# Interface mutations in a nanobody designed against arsenate reductase

The starting design was a nanobody modelled with all three CDRs against arsenate reductase from a Chitinophagaceae bacterium.

Target sequence: MTKKNKVDFSFHDYKLEGISEKKLVHWCDQLGWETIFNKRSTTWRELGEAEQNKAVNQSAAIKLMMANNSIIKRPVIEIENRLLVGYNEDEIKRAIK

Starting nanobody: QVQLVESGGGLVQPGGRLRLSCAASGFNLSESLMQWYRQSPGTERELVAAIIPAINIIDYGDSVKGRFTISRDNAKTTVYLEMNSLKPEDTATYYCSAKYRKYEYWGRGTQVTVSS

Modelled complex:
Amino acid sequence: MTKKNKVDFSFHDYKLEGISEKKLVHWCDQLGWETIFNKRSTTWRELGEAEQNKAVNQSAAIKLMMANNSIIKRPVIEIENRLLVGYNEDEIKRAIK
Amino acid sequence: QVQLVESGGGLVQPGGRLRLSCAASGFNLSESLMQWYRQSPGTERELVAAIIPAINIIDYGDSVKGRFTISRDNAKTTVYLEMNSLKPEDTATYYCSAKYRKYEYWGRGTQVTVSS
Repeated sequence: MTKKNKVDFSFHDYKLEGISEKKLVHWCDQLGWETIFNKRSTTWRELGEAEQNKAVNQSAAIKLMMANNSIIKRPVIEIENRLLVGYNEDEIKRAIK
Repeated sequence: QVQLVESGGGLVQPGGRLRLSCAASGFNLSESLMQWYRQSPGTERELVAAIIPAINIIDYGDSVKGRFTISRDNAKTTVYLEMNSLKPEDTATYYCSAKYRKYEYWGRGTQVTVSS
């Protein structure tokens, strides 16, 4: 017998599904844009200095991430009341226990 | 509609082996959190094992670590619990659980009894 309950786990694959700006704003409000923004991505490194210099606040960072989804850190996991961004095995293991 | 159906339980001697299966349908297993829980009468449910298939993160409850192995077969949409070196303390009803988006699903459970 399967019992339905309120959902407490989401794995976000926005490279396949895309991402809404509203959702990205929400994530940045929770964690800060610097936590979400992947400066290690190839896309970021290849943007050029003029575009890179724009990444100085949340509004500018969101525009860059909306235009280039690979700059958003992966994975993004929502579990209960937590938002986990980026791969951290120990942190993720603690959240799923 | 989502279904989780456990199978593979039974009576086994201490030191024995069992493999539990959880056949899943109606959701994206690769984007879910899959878990095995167990419960004995008069106790609270205990997490046994968990897997996030998309990134292959696996963890176990302390009491079964090193003896139990969780795995999956995405093509068959099935999660397994391989139980080795079984002890009488492992006697319980074992439940498969899936957390996917805003939903949490449970199977009906399968009984595992470890007795000499």

Numbering is sequential along each chain and follows no antibody scheme. Binder Leu33, Ala50, Ile52, Ala54, Ile55 and Ile57 covered a hydrophobic surface formed by target Phe9, Phe11, Tyr87, Ile92 and Ile96. CDR3 made backbone hydrogen bonds with target Val7, Asp8 and Phe9, and charged residues bordered the site. All structures and outcomes described here were computed, and no affinity was measured. Each variant was made from, and compared with, the best design so far, termed the baseline.

## Leu33→Ile and Ile52→Arg

Binder Leu33 in CDR1 and Ile52 in CDR2 both rested against target Phe9 and Ile96. The double mutant was classified by prediction as strongly affinity-reducing. It could not be placed reliably on the target. Burying arginine's charge among hydrophobic residues was a plausible cause, although neither mutation was tested alone.

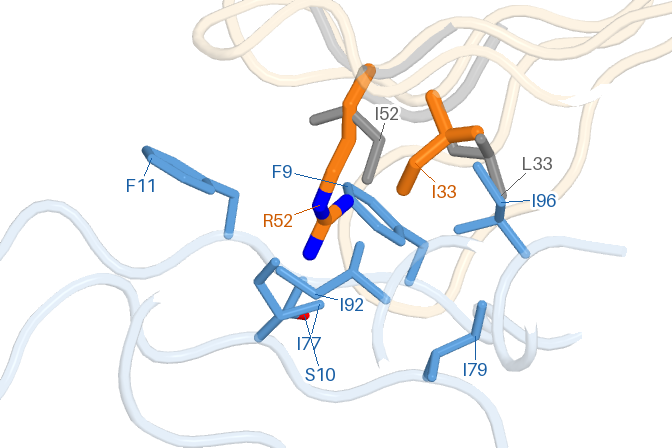
Leu33→Ile and Ile52→Arg laid onto the baseline pose near target Phe9 and Ile96, with old side chains gray, new ones orange and target residues blue. Dashes in these pictures mark polar contacts in a single prediction; the text counts only contacts that most of the models share.

## Leu33→Ala

This mutation shortened the leucine that touched target Phe9 and Ile96. Edited in this way, the nanobody was predicted to bind far less strongly. No dependable binding geometry emerged. Alanine probably could not fill the space between those target residues.

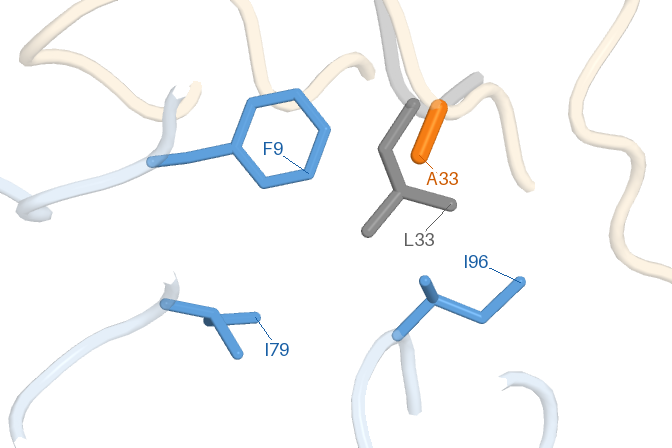
Leu33→Ala beside target Phe9, Ile79 and Ile96.

## Leu33→Phe, Ala50→Val and Ile55→Asn

Binder Leu33 contacted target Phe9 and Ile96; in CDR2, Ala50 touched target Ile96, and Ile55 met target Phe11 and Tyr87. The mutations left the nanobody a much weaker predicted binder, with an uncertain placement. Crowding around target Ile96 or a polar amide against the aromatic rings could each have been responsible.

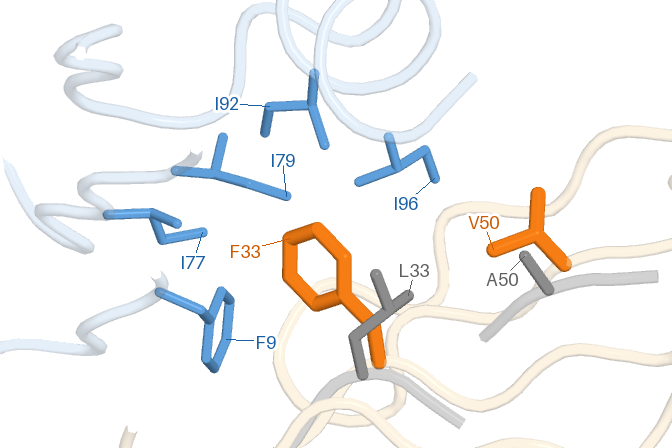
Leu33→Phe and Ala50→Val near target Phe9, Ile92 and Ile96.

## Ile55→Thr

Binder Ile55, lying against target Phe11 and Tyr87, was next changed alone. For this variant, predicted binding deteriorated sharply, and the complex had no well-defined arrangement. Threonine keeps isoleucine's branching but is smaller and polar, suggesting that this aromatic patch needed more nonpolar surface.

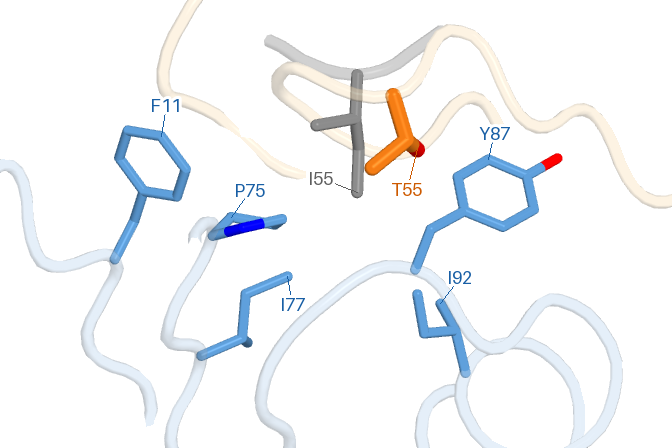
Ile55→Thr among target Phe11, Pro75 and Tyr87.

## Glu31→Arg and Arg101→His

Glu31 in CDR1 lay near the like charges of target Asp13 and Glu17, while Arg101 in CDR3 made backbone hydrogen bonds with target Asp8 and Phe9. After both mutations, computed affinity was about level with the baseline, which was retained.

Arg31 touched target Phe11 and formed a salt bridge with target Glu17. His101 kept the backbone bond to target Phe9, lost that to Asp8 and hydrogen-bonded to Ser10. The effects may have been small or may have cancelled.

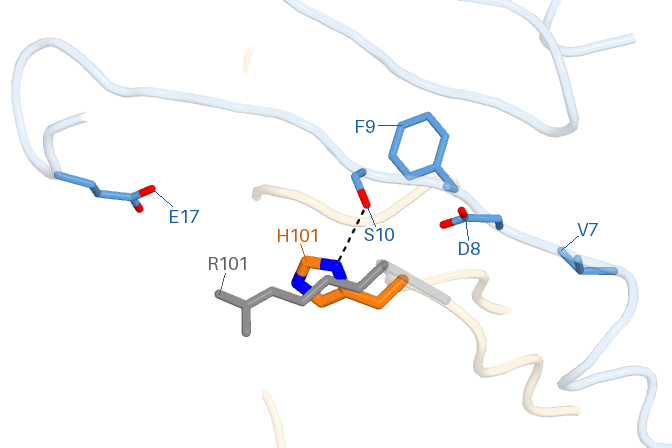
Arg101→His alongside target Asp8, Phe9 and Ser10.

## Glu31→Met and Ala50→Asn

Binder Glu31 faced target Asp13 and Glu17, and binder Ala50 touched target Ile96. This mutant was classified as roughly affinity-neutral in the prediction and was not kept.

Met31 lay against target Phe11 and Asp13, and Asn50 still reached target Ile96, while binder Asp59 lost its packing against target Lys97. Position 50 evidently accommodated a somewhat larger, polar residue, at least alongside Met31.

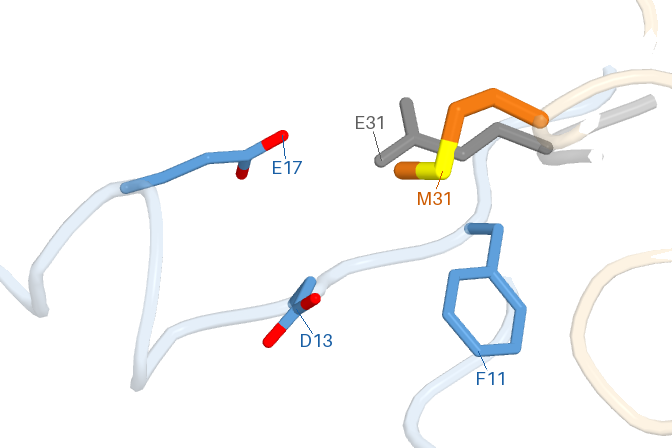
Glu31→Met near target Phe11, Asp13 and Glu17.

## Glu31→Arg and Arg101→Gly

The charge facing target Asp13 and Glu17 was reversed again, and Arg101, backbone-bonded to target Asp8 and Phe9, lost its side chain. So edited, the nanobody was expected to bind about as strongly as before, and the baseline stood.

Arg31 bridged to both target Asp13 and Glu17 and touched Phe11. Gly101 kept only the bond to target Phe9, which requires no side chain. The new salt bridges brought no net benefit, perhaps because glycine loosened the loop.

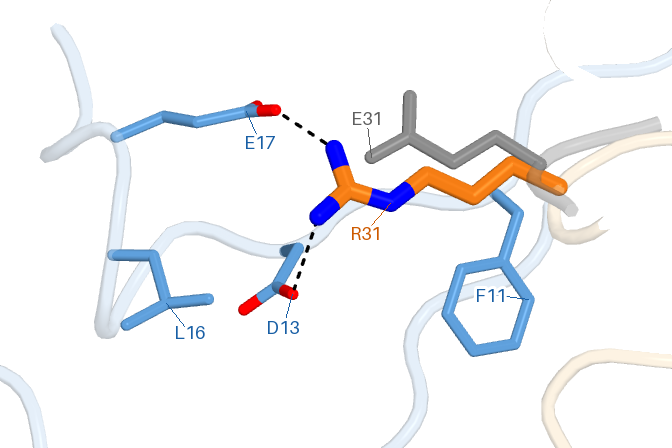
Glu31→Arg with target Phe11, Asp13 and Glu17.

## Lys99→Arg

Lys99 in CDR3 touched target Asp8 without forming a salt bridge. Its mutation to arginine left the nanobody a stronger predicted binder, and this variant became the baseline.

Arg99 formed salt bridges with target Asp8 and Glu80, although binder Lys102 lost its backbone bond to target Val7. Since the charge was unchanged, the gain probably came from geometry: the broad guanidinium group can engage two carboxylates more readily than lysine's amine.

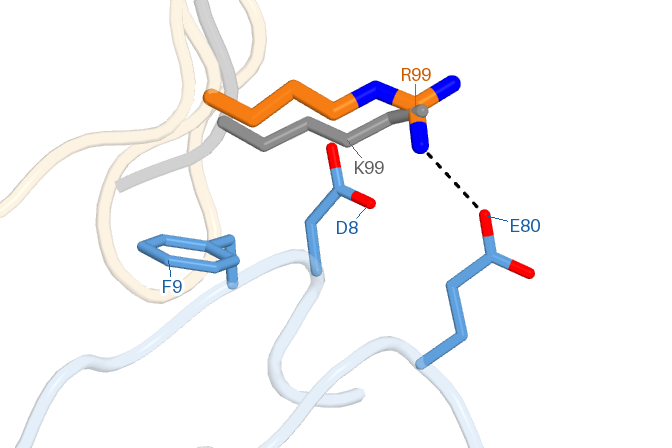
Lys99→Arg with target Asp8, Phe9 and Glu80.

## Arg99→Tyr, Arg101→Lys and Lys102→Gln

In the baseline CDR3, Arg99 paired with target Asp8 and Glu80. Arg101 bonded to the target backbone at Asp8 and Phe9 and paired with Glu17, while Lys102 met target Lys4 and Val7. For the triple variant, modelled binding deteriorated greatly.

The nanobody adopted a different pose, in which Tyr99 touched target Phe11 and Pro75 and hydrogen-bonded to Asp13. Lys101 and Gln102 had no consistent partners. Together, the mutations probably removed the anchors that positioned CDR3.

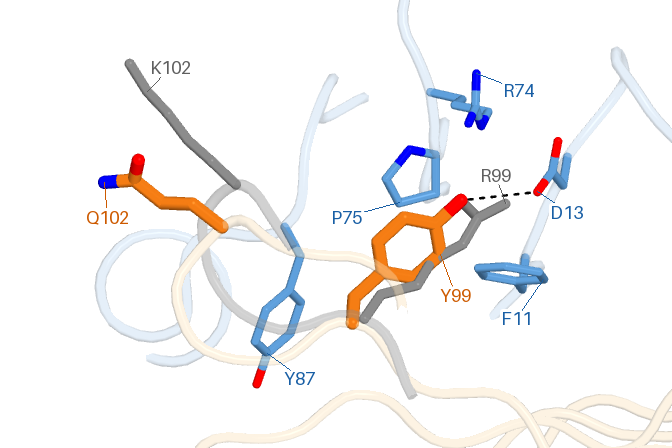
Arg99→Tyr and Lys102→Gln near target Phe11, Asp13 and Pro75, with the old binder laid onto the new pose.

## Ala54→Arg

Ala54 in CDR2 sat against target Phe11. After its mutation, predicted affinity was on a par with the baseline, which remained unchanged.

Arg54 kept that contact and added a salt bridge to target Asp13. Elsewhere, binder Ile52 gained contact with target Phe11, but binder Ala50 lost target Ile96. The new ion pair may only have repaid the cost of desolvating and ordering a long side chain.

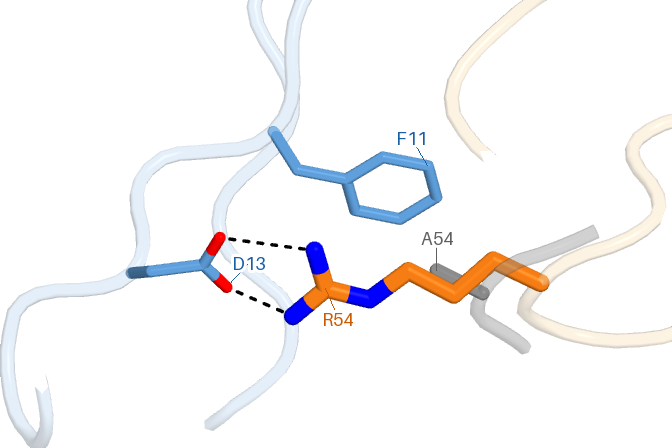
Ala54→Arg beside target Phe11 and Asp13.

## Ile55→Trp and Asp59→Glu

In CDR2, Ile55 touched target Phe11, and Asp59 lay against target Lys93 and Lys97, forming a salt bridge with the latter. The mutant's predicted classification was strongly affinity-reducing, and no reliable complex was obtained. Tryptophan's bulk seemed a likelier cause than the conservative exchange of acids, but the two were not separated.

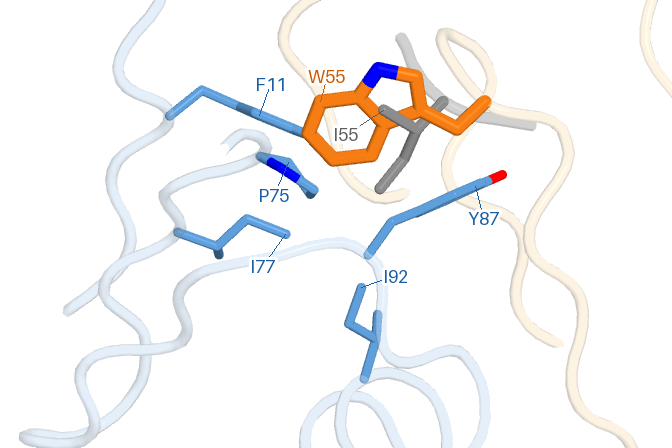
Ile55→Trp among target Phe11, Pro75, Ile77 and Tyr87.

## Tyr100→Ser, Lys102→Arg and Tyr103→Lys

In CDR3, Tyr100 grazed target Phe9, Lys102 bonded to the backbone of target Lys4 and touched Val7, and Tyr103 rested on target Met1 and Lys3. With these mutations, the nanobody was predicted to bind less strongly.

Ser100 still only brushed target Phe9, and Arg102 gained a backbone bond to that residue and a salt bridge to target Glu78. However, Lys103 found no stable partner, binder Arg99 lost target Glu80, and binder Arg101 lost its bond to target Phe9. The disturbance along the loop apparently outweighed the additions.

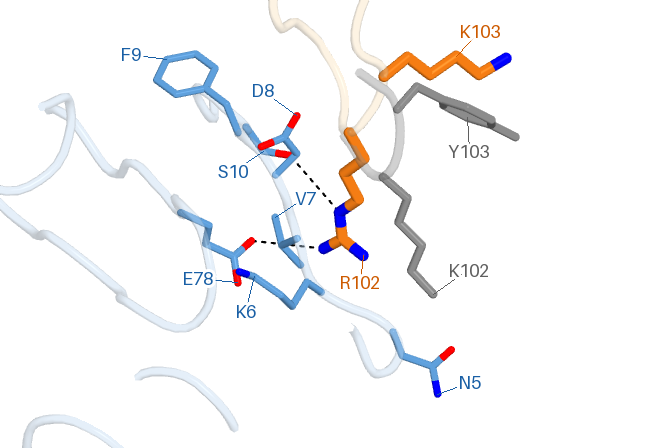
Lys102→Arg and Tyr103→Lys near target Val7, Phe9 and Glu78.

## Glu31→His and Ile57→Lys

Binder Glu31 lay near target Asp13 and Glu17, while Ile57 in CDR2 nestled among target Tyr87, Glu89, Ile92 and Lys93. The mutations left a far weaker predicted binder, whose position on the target was unresolved. Because position 31 had tolerated other residues, suspicion fell on Lys57, which would bring a positive charge beside target Ile92 and Lys93.

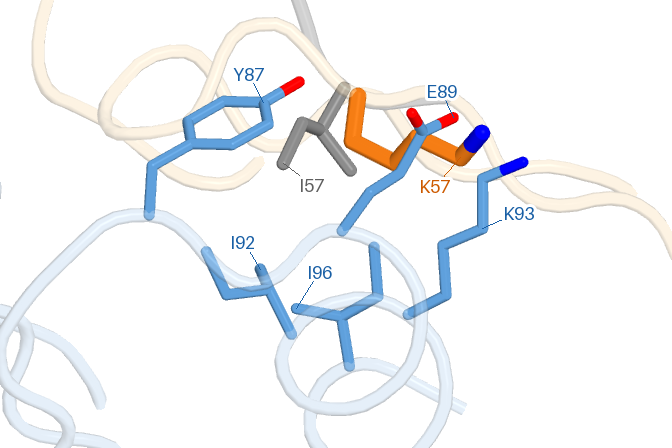
Ile57→Lys laid onto the baseline pose near target Tyr87, Glu89, Ile92 and Lys93.

## Ile57→Leu and Glu104→His

Binder Ile57 contacted target Tyr87, Glu89, Ile92 and Lys93. Glu104 in CDR3 made a backbone bond to target Thr2 and a salt bridge to Lys4, but sat near the like charge of target Asp8. For this variant, predicted binding improved, and both mutations joined Arg99 in the baseline.

Leu57 touched target Tyr87, Glu89 and Ile92, while His104 only skimmed target Asp8. Binder Ile55 shifted from target Phe11 to Pro75 and Tyr87, and binder Ala50 and Ile52 lost contact with target Ile96. Relief of repulsion, repacking of CDR2 or both may have contributed.

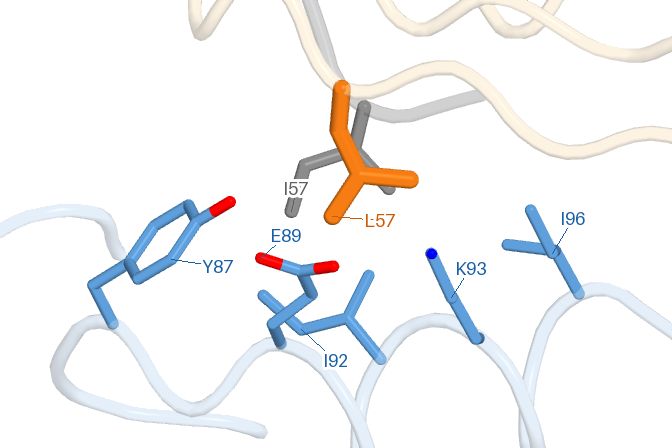
Ile57→Leu among target Tyr87, Glu89 and Ile92.

## Ile55→Phe

Binder Ile55 now rested on target Pro75 and Tyr87. After its mutation, the nanobody showed a loss in computed affinity relative to the baseline.

Phe55 kept both partners and also reached target Phe11 and Ile77, so the contacts did not explain the loss. Taken with the threonine variant, the result suggested that shape mattered here as well as hydrophobicity.

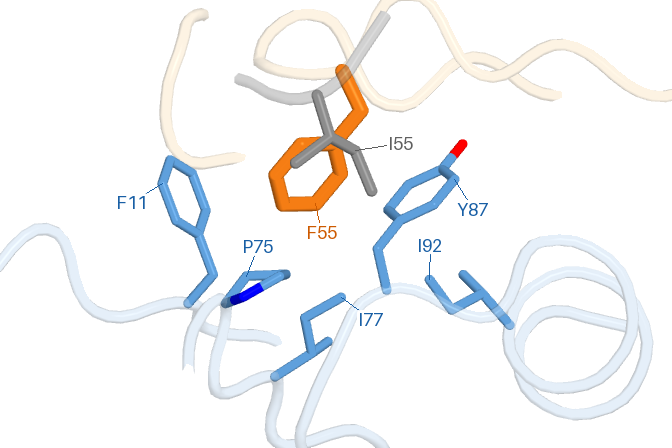
Ile55→Phe with target Phe11, Pro75, Ile77 and Tyr87.

## Glu31→Leu, Ala54→Arg and Asp59→Glu

Binder Glu31 and Ala54 both touched target Phe11, the former still near target Asp13 and Glu17, and binder Asp59 paired with target Lys93. The mutant was classified by prediction as affinity-enhancing and became the baseline.

Leu31 contacted target Phe11 without the charge repulsion, Arg54 added a salt bridge to target Asp13, and Glu59 touched target Lys93 while pairing with Lys97. Binder Ile52 and Ile55 also gained contact with target Phe11. Ala54→Arg alone had been neutral on an earlier baseline, so the gain probably depended on the other mutations or on the combination.

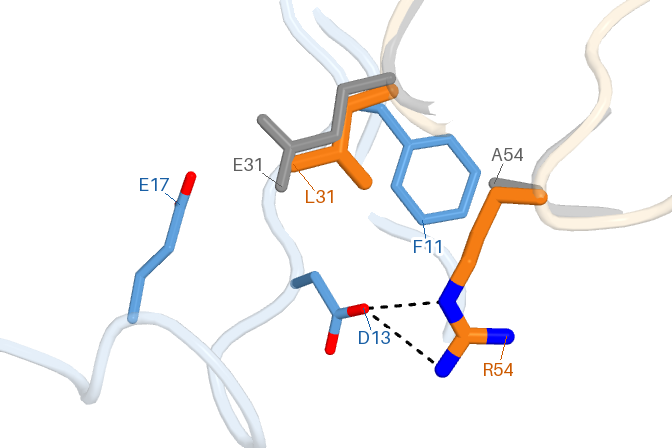
Glu31→Leu and Ala54→Arg near target Phe11, Asp13 and Glu17.

## The resulting design and the target's preferences

The best design overall carried Glu31→Leu, Ala54→Arg, Ile57→Leu, Asp59→Glu, Lys99→Arg and Glu104→His. Its predicted binding was far better than that of the starting design, although confidence in the modelled interface was moderate.

Final nanobody: QVQLVESGGGLVQPGGRLRLSCAASGFNLSLSLMQWYRQSPGTERELVAAIIPRINLIEYGDSVKGRFTISRDNAKTTVYLEMNSLKPEDTATYYCSARYRKYHYWGRGTQVTVSS

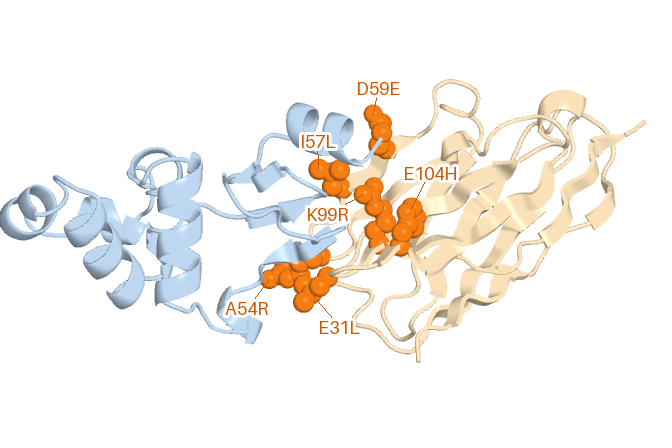
The whole final complex, with the target pale blue, the binder pale orange and side chains that differ from the start as orange spheres.

The predictions favored an aliphatic core of medium-sized side chains: binder Leu33 against target Phe9 and Ile96, Ile52 against target Phe9 and Phe11, Ile55 against target Phe11 and Tyr87, and Leu57 against target Tyr87 and Ile92. Every variant altering position 33 or 55 fared worse, whether the replacement was smaller or larger, as did those placing a positive charge at 52 or 57.

Around this core, the predictions most clearly favored arginine at binder position 99, bridging target Asp8 and Glu80, with binder Arg101 bonded to the neighboring target backbone. Variants that disrupted these CDR3 contacts lost predicted affinity. Replacing the acids at binder positions 31 and 104, which faced target acids, was favored only in combination with other mutations, as were Arg54 opposite target Asp13 and Glu59 opposite target Lys97. Additional salt bridges or contacts did not by themselves ensure stronger predicted binding.